The most distinctive residue at this site is a tyrosine, an aromatic ring with a polar tip, standing on a helix among small, oily neighbors and several positive charges. What should a binder place against it? The target is an acetyltransferase from Alphaproteobacteria, and the sequence shown may be only one of its domains. The binder is a nanobody, numbered sequentially along its chain. Everything here, structures and outcomes alike, is computed from predicted models of the interface, not measured.

Target: MTFSIRPATPADACHLPGVERSAAQVFRTVPELAWLAEGEVLPIEAHHACMEQHACWVAVDGHDRPLGFLSAERCGRDLHILEMSVARQVQGRGLGYRLLACAVAGAREHGLSGLTLTTFCTVAWNAPFYRKAGFHIIAPSALEPHLAARLRQEAEAGFGPGTRCAMRRDVTG

Starting binder: QVQLVESGGGLVQAGGSLRLSCAASGSLSDFDIVGWYRQAPGKQRELVAAIFLNGDPDYADSVKGRFTLSRDNAKNTVYLQMNSLKPEDTAVYYCNVVGTYEYWGQGTQVTVSS

Predicted starting complex, target first:
Amino acid sequence: MTFSIRPATPADACHLPGVERSAAQVFRTVPELAWLAEGEVLPIEAHHACMEQHACWVAVDGHDRPLGFLSAERCGRDLHILEMSVARQVQGRGLGYRLLACAVAGAREHGLSGLTLTTFCTVAWNAPFYRKAGFHIIAPSALEPHLAARLRQEAEAGFGPGTRCAMRRDVTG
Amino acid sequence: QVQLVESGGGLVQAGGSLRLSCAASGSLSDFDIVGWYRQAPGKQRELVAAIFLNGDPDYADSVKGRFTLSRDNAKNTVYLQMNSLKPEDTAVYYCNVVGTYEYWGQGTQVTVSS
Repeated sequence: MTFSIRPATPADACHLPGVERSAAQVFRTVPELAWLAEGEVLPIEAHHACMEQHACWVAVDGHDRPLGFLSAERCGRDLHILEMSVARQVQGRGLGYRLLACAVAGAREHGLSGLTLTTFCTVAWNAPFYRKAGFHIIAPSALEPHLAARLRQEAEAGFGPGTRCAMRRDVTG
Repeated sequence: QVQLVESGGGLVQAGGSLRLSCAASGSLSDFDIVGWYRQAPGKQRELVAAIFLNGDPDYADSVKGRFTLSRDNAKNTVYLQMNSLKPEDTAVYYCNVVGTYEYWGQGTQVTVSS
């Protein structure tokens, strides 16, 4: 099975929640995070908003069916990644790196300075994955207001204190 | 349009070494990630190694400690040094680069005899 990466179109949006639900099944392998396997996913409207900013990419199979995505939005001089998901059955094949490379190129083409995200600090497909892609954890004292607000919202939604972190990568490095 | 040409494959005994090269017709500095994938007969294409322009290399668990990925942007070439080769490493190896567009090479065969 060969996958292609392309910008998302509106017709893709209805498939992306299912991809996210499939991707979330990997949390069952981490006991303290297994509750996320049944958690809320980004709604279709959020993906449409990302597509309107030209900040949504999909990984598609030979039938042009989405099995992975990255949805982002502009926050100041940075592109903030809202969610990146790869369907459980095709995880571990490098699709996340290929999607992320498209987002880096997109941020550069829009004249942005960097990319940001929030993720789990120690989960293997989270912070360690992004660190290899050139992201660095932002010290709490250096958090920009929008990232601090996102982390507070996550804590209010039930994420344990200190388990989530914000990360940033420069577009050029 | 960028073309990728892999070379350095061949037949080697188990325990041996090979160095794969991937020559790009355009500038590698235009791509945010470069990597190597492989596909054994009857199997899915899998990631072997990848590196972002300003990141650390990542390796599949099956090759970690034995393979080393590097890039030389001045020569527009990506390398995969493969040491301590095993029969299980037998596959066609493909070079991949991703930026605004994604490109693949045609592949080079690596065969490891026991």

That tyrosine is Y97. In the starting model, four binder residues touch it: I33 in CDR1, L47 in the framework, and F52 and D58 in CDR2. Around it, the binder's acids pair with target bases: D32 with R108, D58 with K132, and E102 with R98. In each round, changes are made to the working design, the best so far. Try guessing before you read on.

Problem: L53->S in CDR2 and T100->K in CDR3 arrive together. I'm tempted to drop the pair from the panel. Would that mean missing a better binder?

Solution: Yes, keep it; the pair is predicted to bind better, and it becomes the working design. L53 has no lasting contact with the target, while S53 hydrogen-bonds to R169, on a strand. T100 hydrogen-bonds to E109, and K100 forms a salt bridge with it instead. Both new side chains probably suit charged partners better, but the round can't divide the credit.

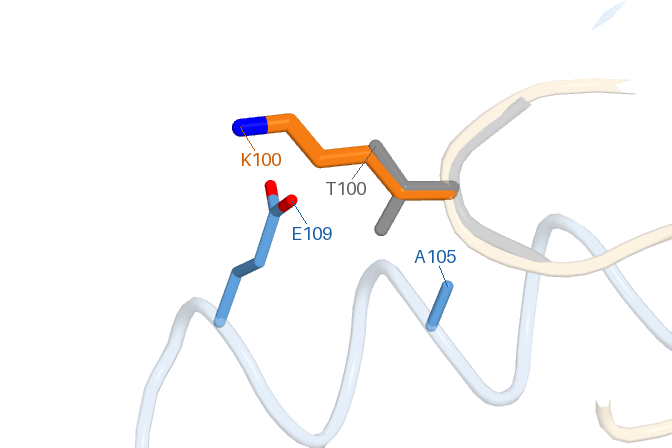
T100->K beside target residues A105 and E109, with the old side chain in gray, the new one in orange and the target in blue. Throughout, dashed lines are the polar contacts of just the one model drawn; the description keeps to bonds found in a majority of the models.

Problem: Next come N54->L and D58->E in CDR2, with E102->R in CDR3. I'm worried they might wreck binding. Should I be?

Solution: Yes, binding is predicted to worsen greatly, and the working design stays. N54 had hydrogen-bonded to R169, D58 had held Y97 and K132, and E102 had paired with R98. The model of the variant can't be placed reliably, so no new contacts can be read. One likely problem is R102, which would bring a positive charge towards the positive R98. The other two changes may share the blame.

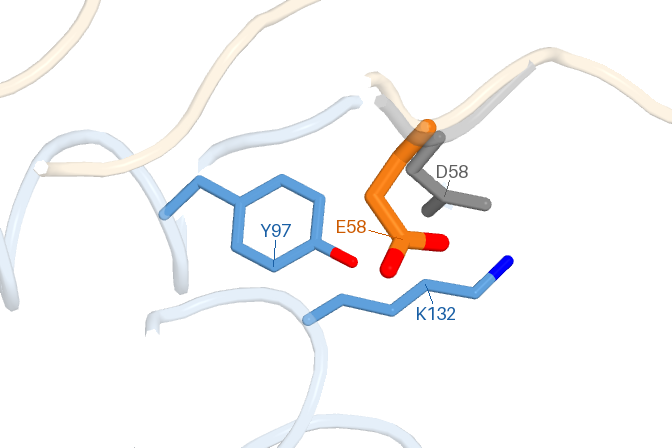
D58->E laid onto the earlier design's pose, near target residues Y97 and K132.

Problem: True or false: S53->E and D58->M in CDR2, plus G99->L in CDR3, would boost the binder's affinity for the target.

Solution: False; predicted affinity goes down, and by a lot, so the working design is kept. S53 had hydrogen-bonded to R169, D58 had gripped Y97 and K132, and G99 had lightly touched A101, C102 and A105. The new arrangement is too uncertain to read. Methionine has no charge to offer K132, which may contribute, but three changes at once leave the cause open.

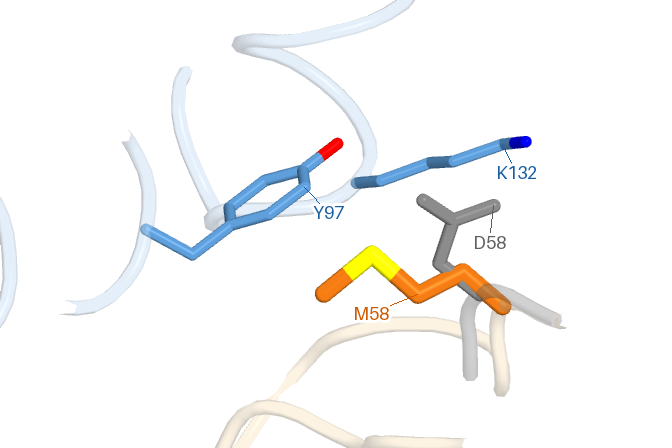
D58->M near target residues Y97 and K132.

Problem: One change now, in CDR1: D32->E, the same charge on a longer side chain. We would like to know, if possible, whether this variant should be considered a downgrade from the working design.

Solution: No, an upgrade, by prediction, and E32 is carried forward. D32 rests against A101 and V104 and pairs with R169. E32 keeps all of that, reaches A105, and adds a second salt bridge, to R108 on the helix. The extra length probably lets one acid serve two arginines.

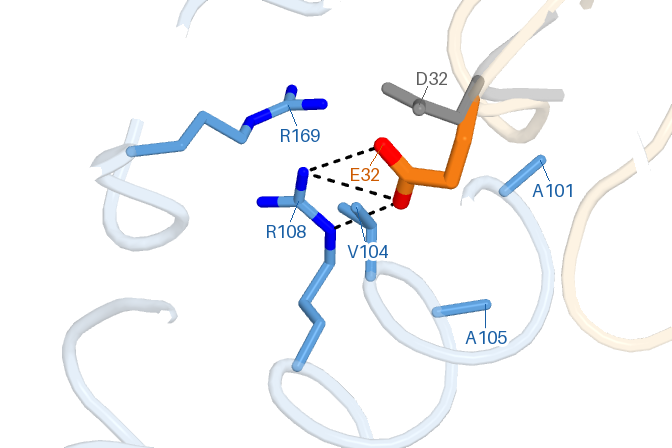
D32->E among target residues A101, V104, A105, R108 and R169.

Problem: Two aromatic side chains enter CDR2, D56->W and D58->Y. Would the binder bind better or worse after these changes?

Solution: Much worse, the prediction says, and the working design stands. D56 made only slight contact with K132, while D58 hydrogen-bonded to Y97 and lay against both Y97 and K132. The variant's pose is too unsure to show what replaces them. Both changes remove a negative charge near the positive K132, a plausible cost, though the round can't say which one matters more.

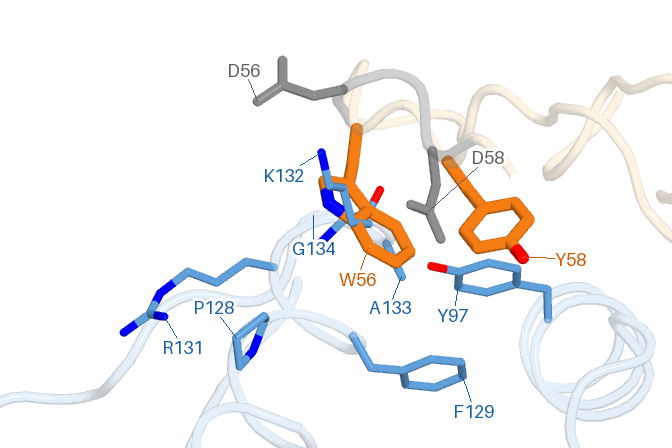
D56->W and D58->Y laid onto the earlier design's pose, near target residues including Y97, R131 and K132.

Problem: Three changes come together: I33->L in CDR1, N54->R in CDR2 and K100->T in CDR3, the last restoring the starting residue. I'm tempted to drop this variant from the panel. Would that mean missing a better binder?

Solution: Yes, it stays in; the set is predicted to bind better and becomes the working design. L33 keeps I33's contacts with Y97 and A101 and adds R98. N54 had hydrogen-bonded to R169. R54 instead shares a backbone-to-backbone hydrogen bond with G134 and lies along R169 and D170, despite the positive charge of R169 close by. K100's salt bridge with E109 gives way to light contact from T100. Elsewhere, E102 now reaches I5 and hydrogen-bonds to its backbone, while E32 loses A105. The gains appear to outweigh the losses, but no single change can claim them.

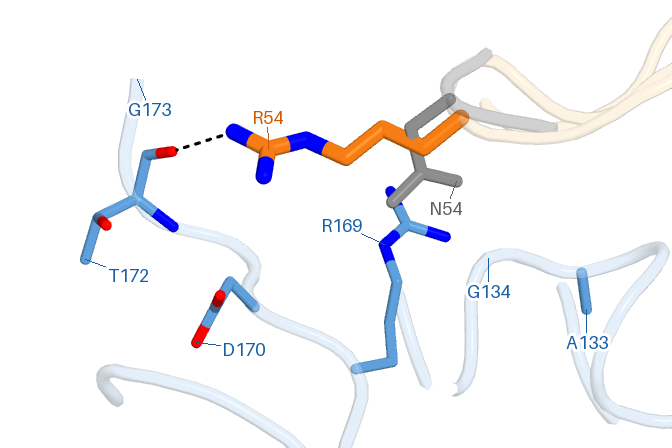
N54->R near target residues G134, R169 and D170.

Problem: L33->P in CDR1 joins S53->M and R54->E in CDR2. I'm worried this trio might wreck binding. Should I be?

Solution: Yes, a large loss is predicted, and the working design is unchanged. P33 touches only A101, where L33 also covered Y97 and R98. M53 loses the hydrogen bond to R169, and E54 loses the one to G134, keeping only faint contacts. D58 does gain a salt bridge with K132, but E32 drops A101 and E102 drops its hydrogen bond to I5. The thinner contact with Y97 probably hurts, though the changes aren't separated.

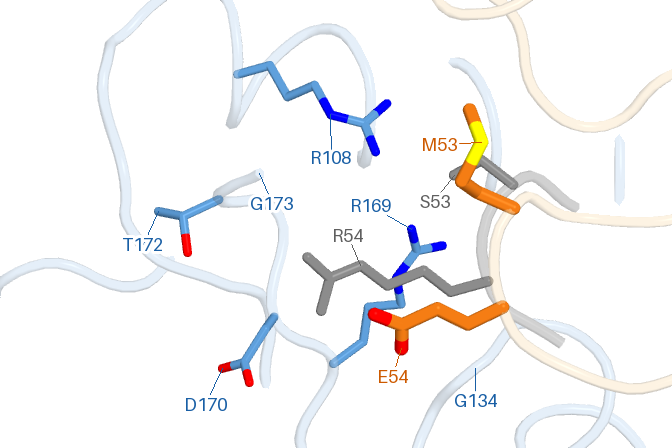
S53->M and R54->E near target residues G134, R169 and D170.

Problem: True or false: G55->H, D56->L and P57->G, three neighbors in CDR2, would boost the binder's affinity for the target.

Solution: False; affinity is expected to fall, so the working design holds. H55 settles against G134, where G55 only grazed R131, K132 and G134. L56 makes the same slight contact with K132 as D56 did. G57 loses P57's backbone hydrogen bond to K132. Around them, S53 lets go of R169 and L47 of Y97, though D58 gains a salt bridge with K132. The lost polar contacts are a reasonable explanation, shared among three changes.

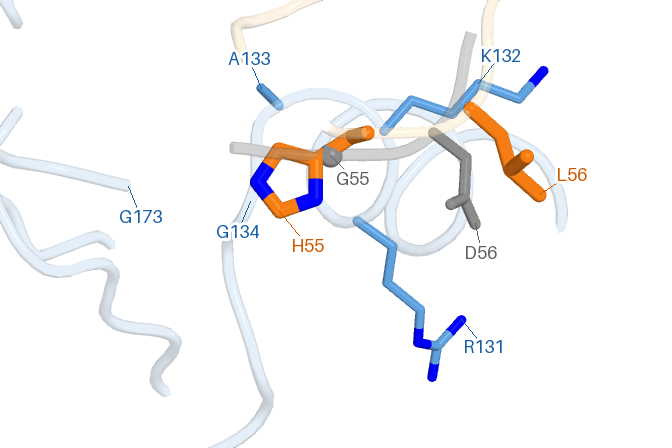
G55->H and D56->L near target residues R131, K132 and G134.

Problem: Back to a single change, F52->L in CDR2: an aromatic ring is exchanged for a smaller oily side chain. Should this variant be considered a downgrade from the working design?

Solution: Yes, a downgrade, as modelled, and F52 is retained. F52 covers Y97, L100, A101 and A133; L52 keeps only Y97 and A133. R54 also loses its hydrogen bond with G134, and new contacts from D56 and D58 to K132 don't make up the difference. Leucine is oily enough, so the missing size is the likelier fault.

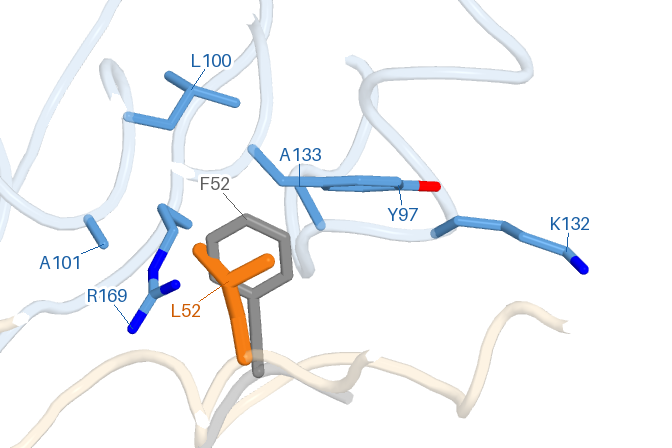
F52->L near target residues Y97, L100, A101 and A133.

Problem: R54->H in CDR2 is paired with T100->W in CDR3. Would the binder bind better or worse after these changes?

Solution: Worse, apparently, on the model's evidence, so neither is adopted. H54 gains a hydrogen bond to R169 but gives up G134 and D170, which R54 had engaged. W100 presses on G106 and E109, where T100 had only light contact. Meanwhile Q44, in the framework, loses its contacts with M1 and R93. The local gains are real in the model, so the contacts explain this result only in part.

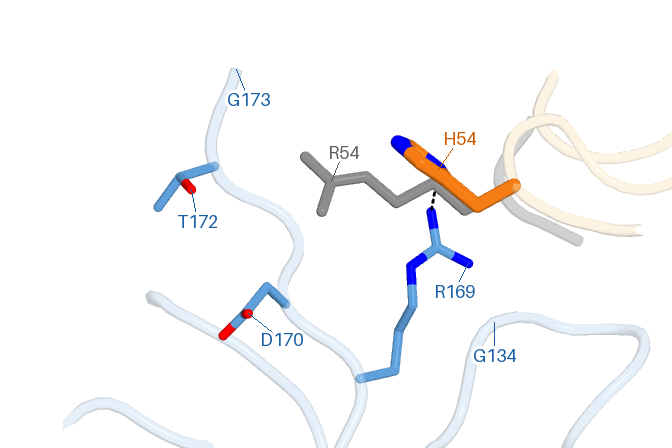
R54->H near target residues G134, R169 and D170.

Problem: F52->V in CDR2 comes with V98->E and T100->E in CDR3. I'm tempted to drop this variant from the panel. Would that mean missing a better binder?

Solution: No, drop it; binding is predicted to decline sharply, and the working design remains. F52 had covered Y97, L100, A101 and A133, V98 had rested on R98 and A101, and T100 had brushed A105 and E109. The new pose is too doubtful to trace. E100 would bring a negative charge near the negative E109, one possible cause among three.

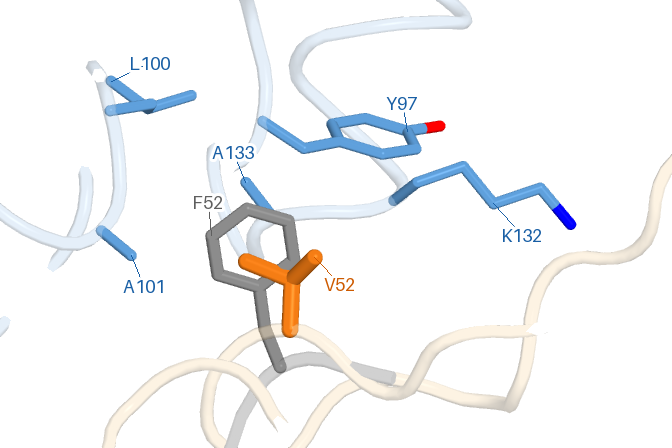
F52->V laid onto the earlier design's pose, near target residues Y97, L100, A101 and A133.

Problem: D56->Y in CDR2 is tested alone. I'm worried it might wreck binding. Should I be?

Solution: No, it seems to leave binding alone, at least in the prediction; with no gain, D56 stays. Y56 lies against R131 and K132, where D56 only skimmed K132. D58 also gains a salt bridge with K132, but P57 loses its backbone hydrogen bond to that same lysine. Gains and losses probably cancel.

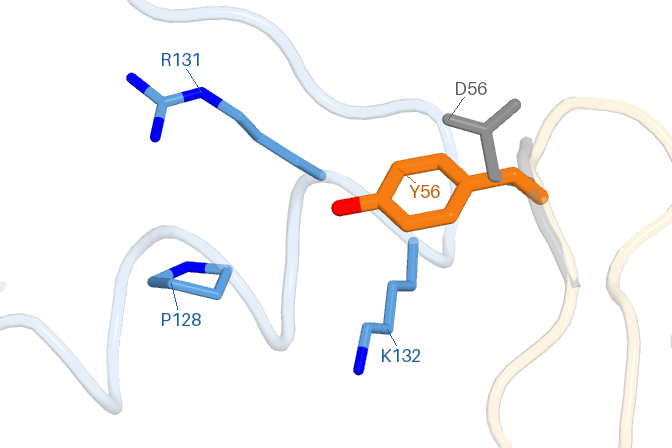
D56->Y near target residues R131 and K132.

Problem: True or false: G55->R, D56->M and P57->Y, all in CDR2, would boost the binder's affinity for the target.

Solution: False; a large drop in affinity is predicted, and the working design survives. R55 and Y57 find no lasting partner on the target, and P57's backbone hydrogen bond to K132 is gone. M56 does reach Y97, but L47 loses that tyrosine, L33 loses A101 and R54 loses its bond with G134. R55 also adds positive charge near R131 and K132, which may not help; the three effects can't be separated.

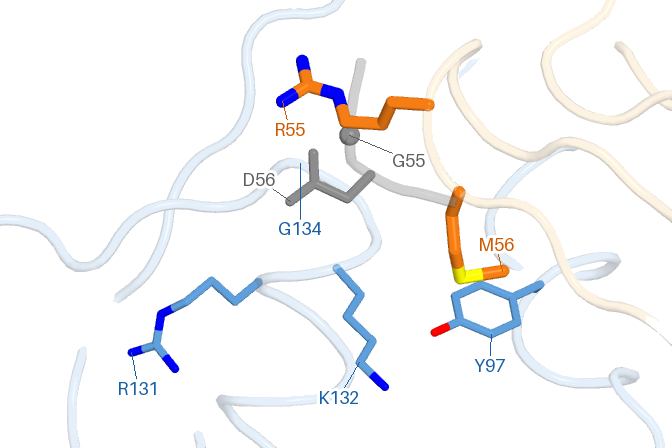
G55->R and D56->M near target residues Y97, R131, K132 and G134.

Problem: L33->K in CDR1 puts a charged side chain where an oily one sat. Is this single change a downgrade from the working design?

Solution: Yes, a severe downgrade by prediction, and L33 stays. K33 still touches Y97 and A101 but loses R98. The damage spreads: L47 leaves Y97, D58 loses its hydrogen bond to Y97, and R54 loses G134. A positive charge probably sits poorly in an oily patch with R98 nearby.

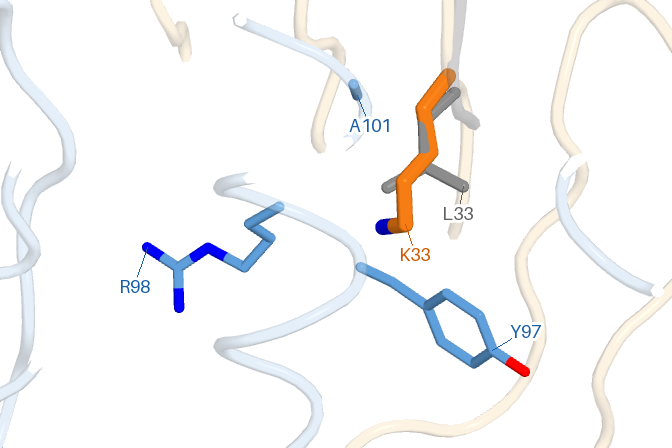
L33->K near target residues Y97, R98 and A101.

Problem: R54->K in CDR2 trades one positive side chain for another. Would the binder bind better or worse after this change?

Solution: Neither, it should be similar, according to the model, so R54 is kept. K54 retains the backbone hydrogen bond with G134 and the contact with R169, positive charge and all; only D170 is lost. The two side chains are alike in charge and reach, which probably explains the tie.

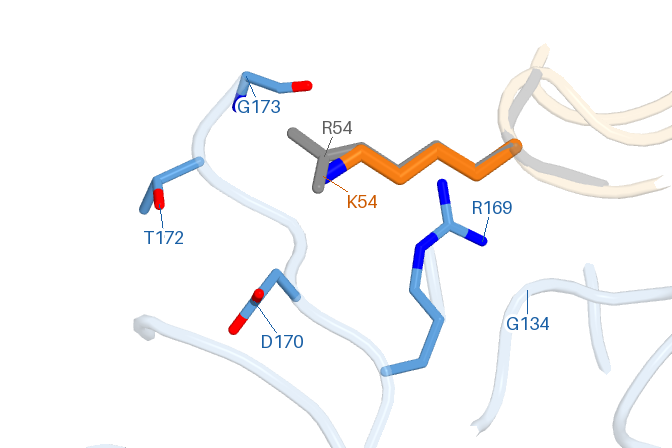
R54->K near target residues G134, R169 and D170.

Problem: E32->N and L33->I in CDR1 combine with F52->L in CDR2. I'm tempted to drop this variant from the panel. Would that mean missing a better binder?

Solution: No, let it go; binding is predicted to fall far, and the working design carries on. E32 had paired with R108 and R169, L33 had covered Y97, R98 and A101, and F52 had spanned Y97, L100, A101 and A133. No dependable new contacts can be read. Asparagine has no charge for the two arginines, a likely cost. F52->L was already predicted to hurt alone, so the blame is shared.

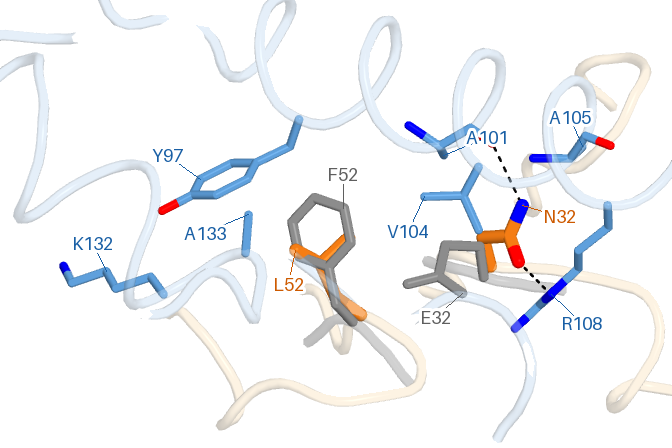
E32->N and F52->L near target residues including Y97, A101, V104 and R108.

Problem: L33->Q in CDR1, F52->S in CDR2 and E102->Y in CDR3 are made together. I'm worried they might wreck binding. Should I be?

Solution: Yes, a large loss is predicted, and the working design is left as it was. L33 and F52 had shared the oily ground around Y97 and A101, while E102 had paired with R98 and hydrogen-bonded to the backbone of I5. The variant's placement is too uncertain to show replacements. Two oily side chains become polar and one acid loses its charge, any of which could plausibly hurt.

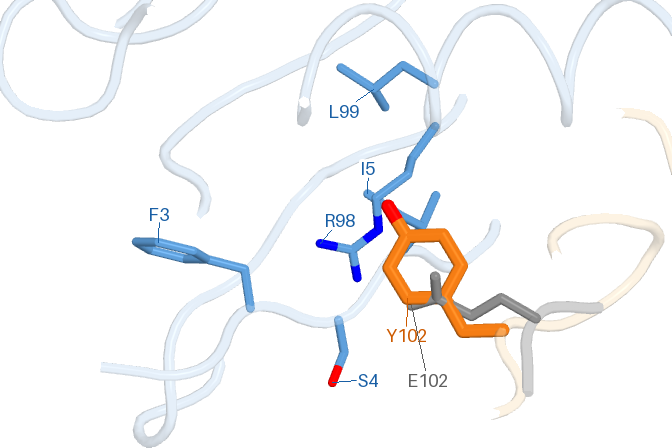
E102->Y laid onto the earlier design's pose, near target residues I5 and R98.

The overall best is therefore the working design from the round that brought in L33, R54 and T100. It differs from the start by D32->E, I33->L, L53->S and N54->R, and is predicted to be far better.

Final binder: QVQLVESGGGLVQAGGSLRLSCAASGSLSDFELVGWYRQAPGKQRELVAAIFSRGDPDYADSVKGRFTLSRDNAKNTVYLQMNSLKPEDTAVYYCNVVGTYEYWGQGTQVTVSS

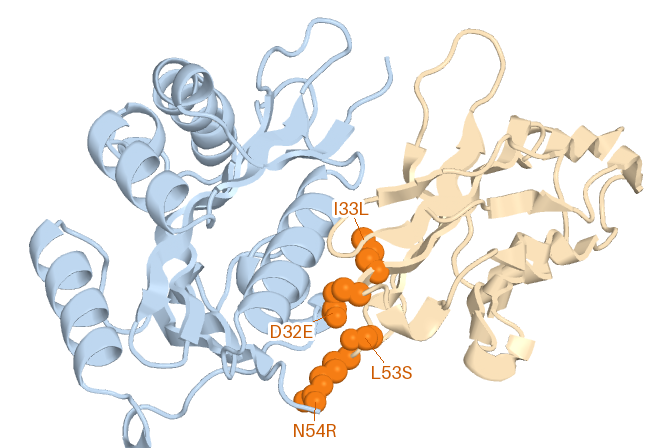
The whole final complex, with the target in pale blue, the binder in pale orange, and the side chains that differ from the start as orange spheres.

So what does this target want from a binder? The predictions favor an oily center with charged edges. At 33, facing Y97 and A101, they favor leucine; lysine alone is strongly disfavored, and proline, glutamine and a return to isoleucine appear only in losing groups. At 52 they favor the broad ring of phenylalanine, since even leucine costs binding.

Around that center, acids suit the target's bases. Glutamate at 32 is the clearest case, improving on aspartate by itself. Aspartate at 58 and glutamate at 102 also look worth keeping, though every replacement there came with other changes. Serine at 53 is favored for its hydrogen bond to R169, with the same caution.

Some positions are more forgiving. At 54, arginine and lysine are predicted to be equals, even beside R169, so a simple rule of opposite charges fails there. At 56, tyrosine does as well as aspartate. At 100, threonine and lysine each appear in an improved design. Avoid putting charge into the oily center, shrinking the ring at 52, or rebuilding 55 to 57 all at once.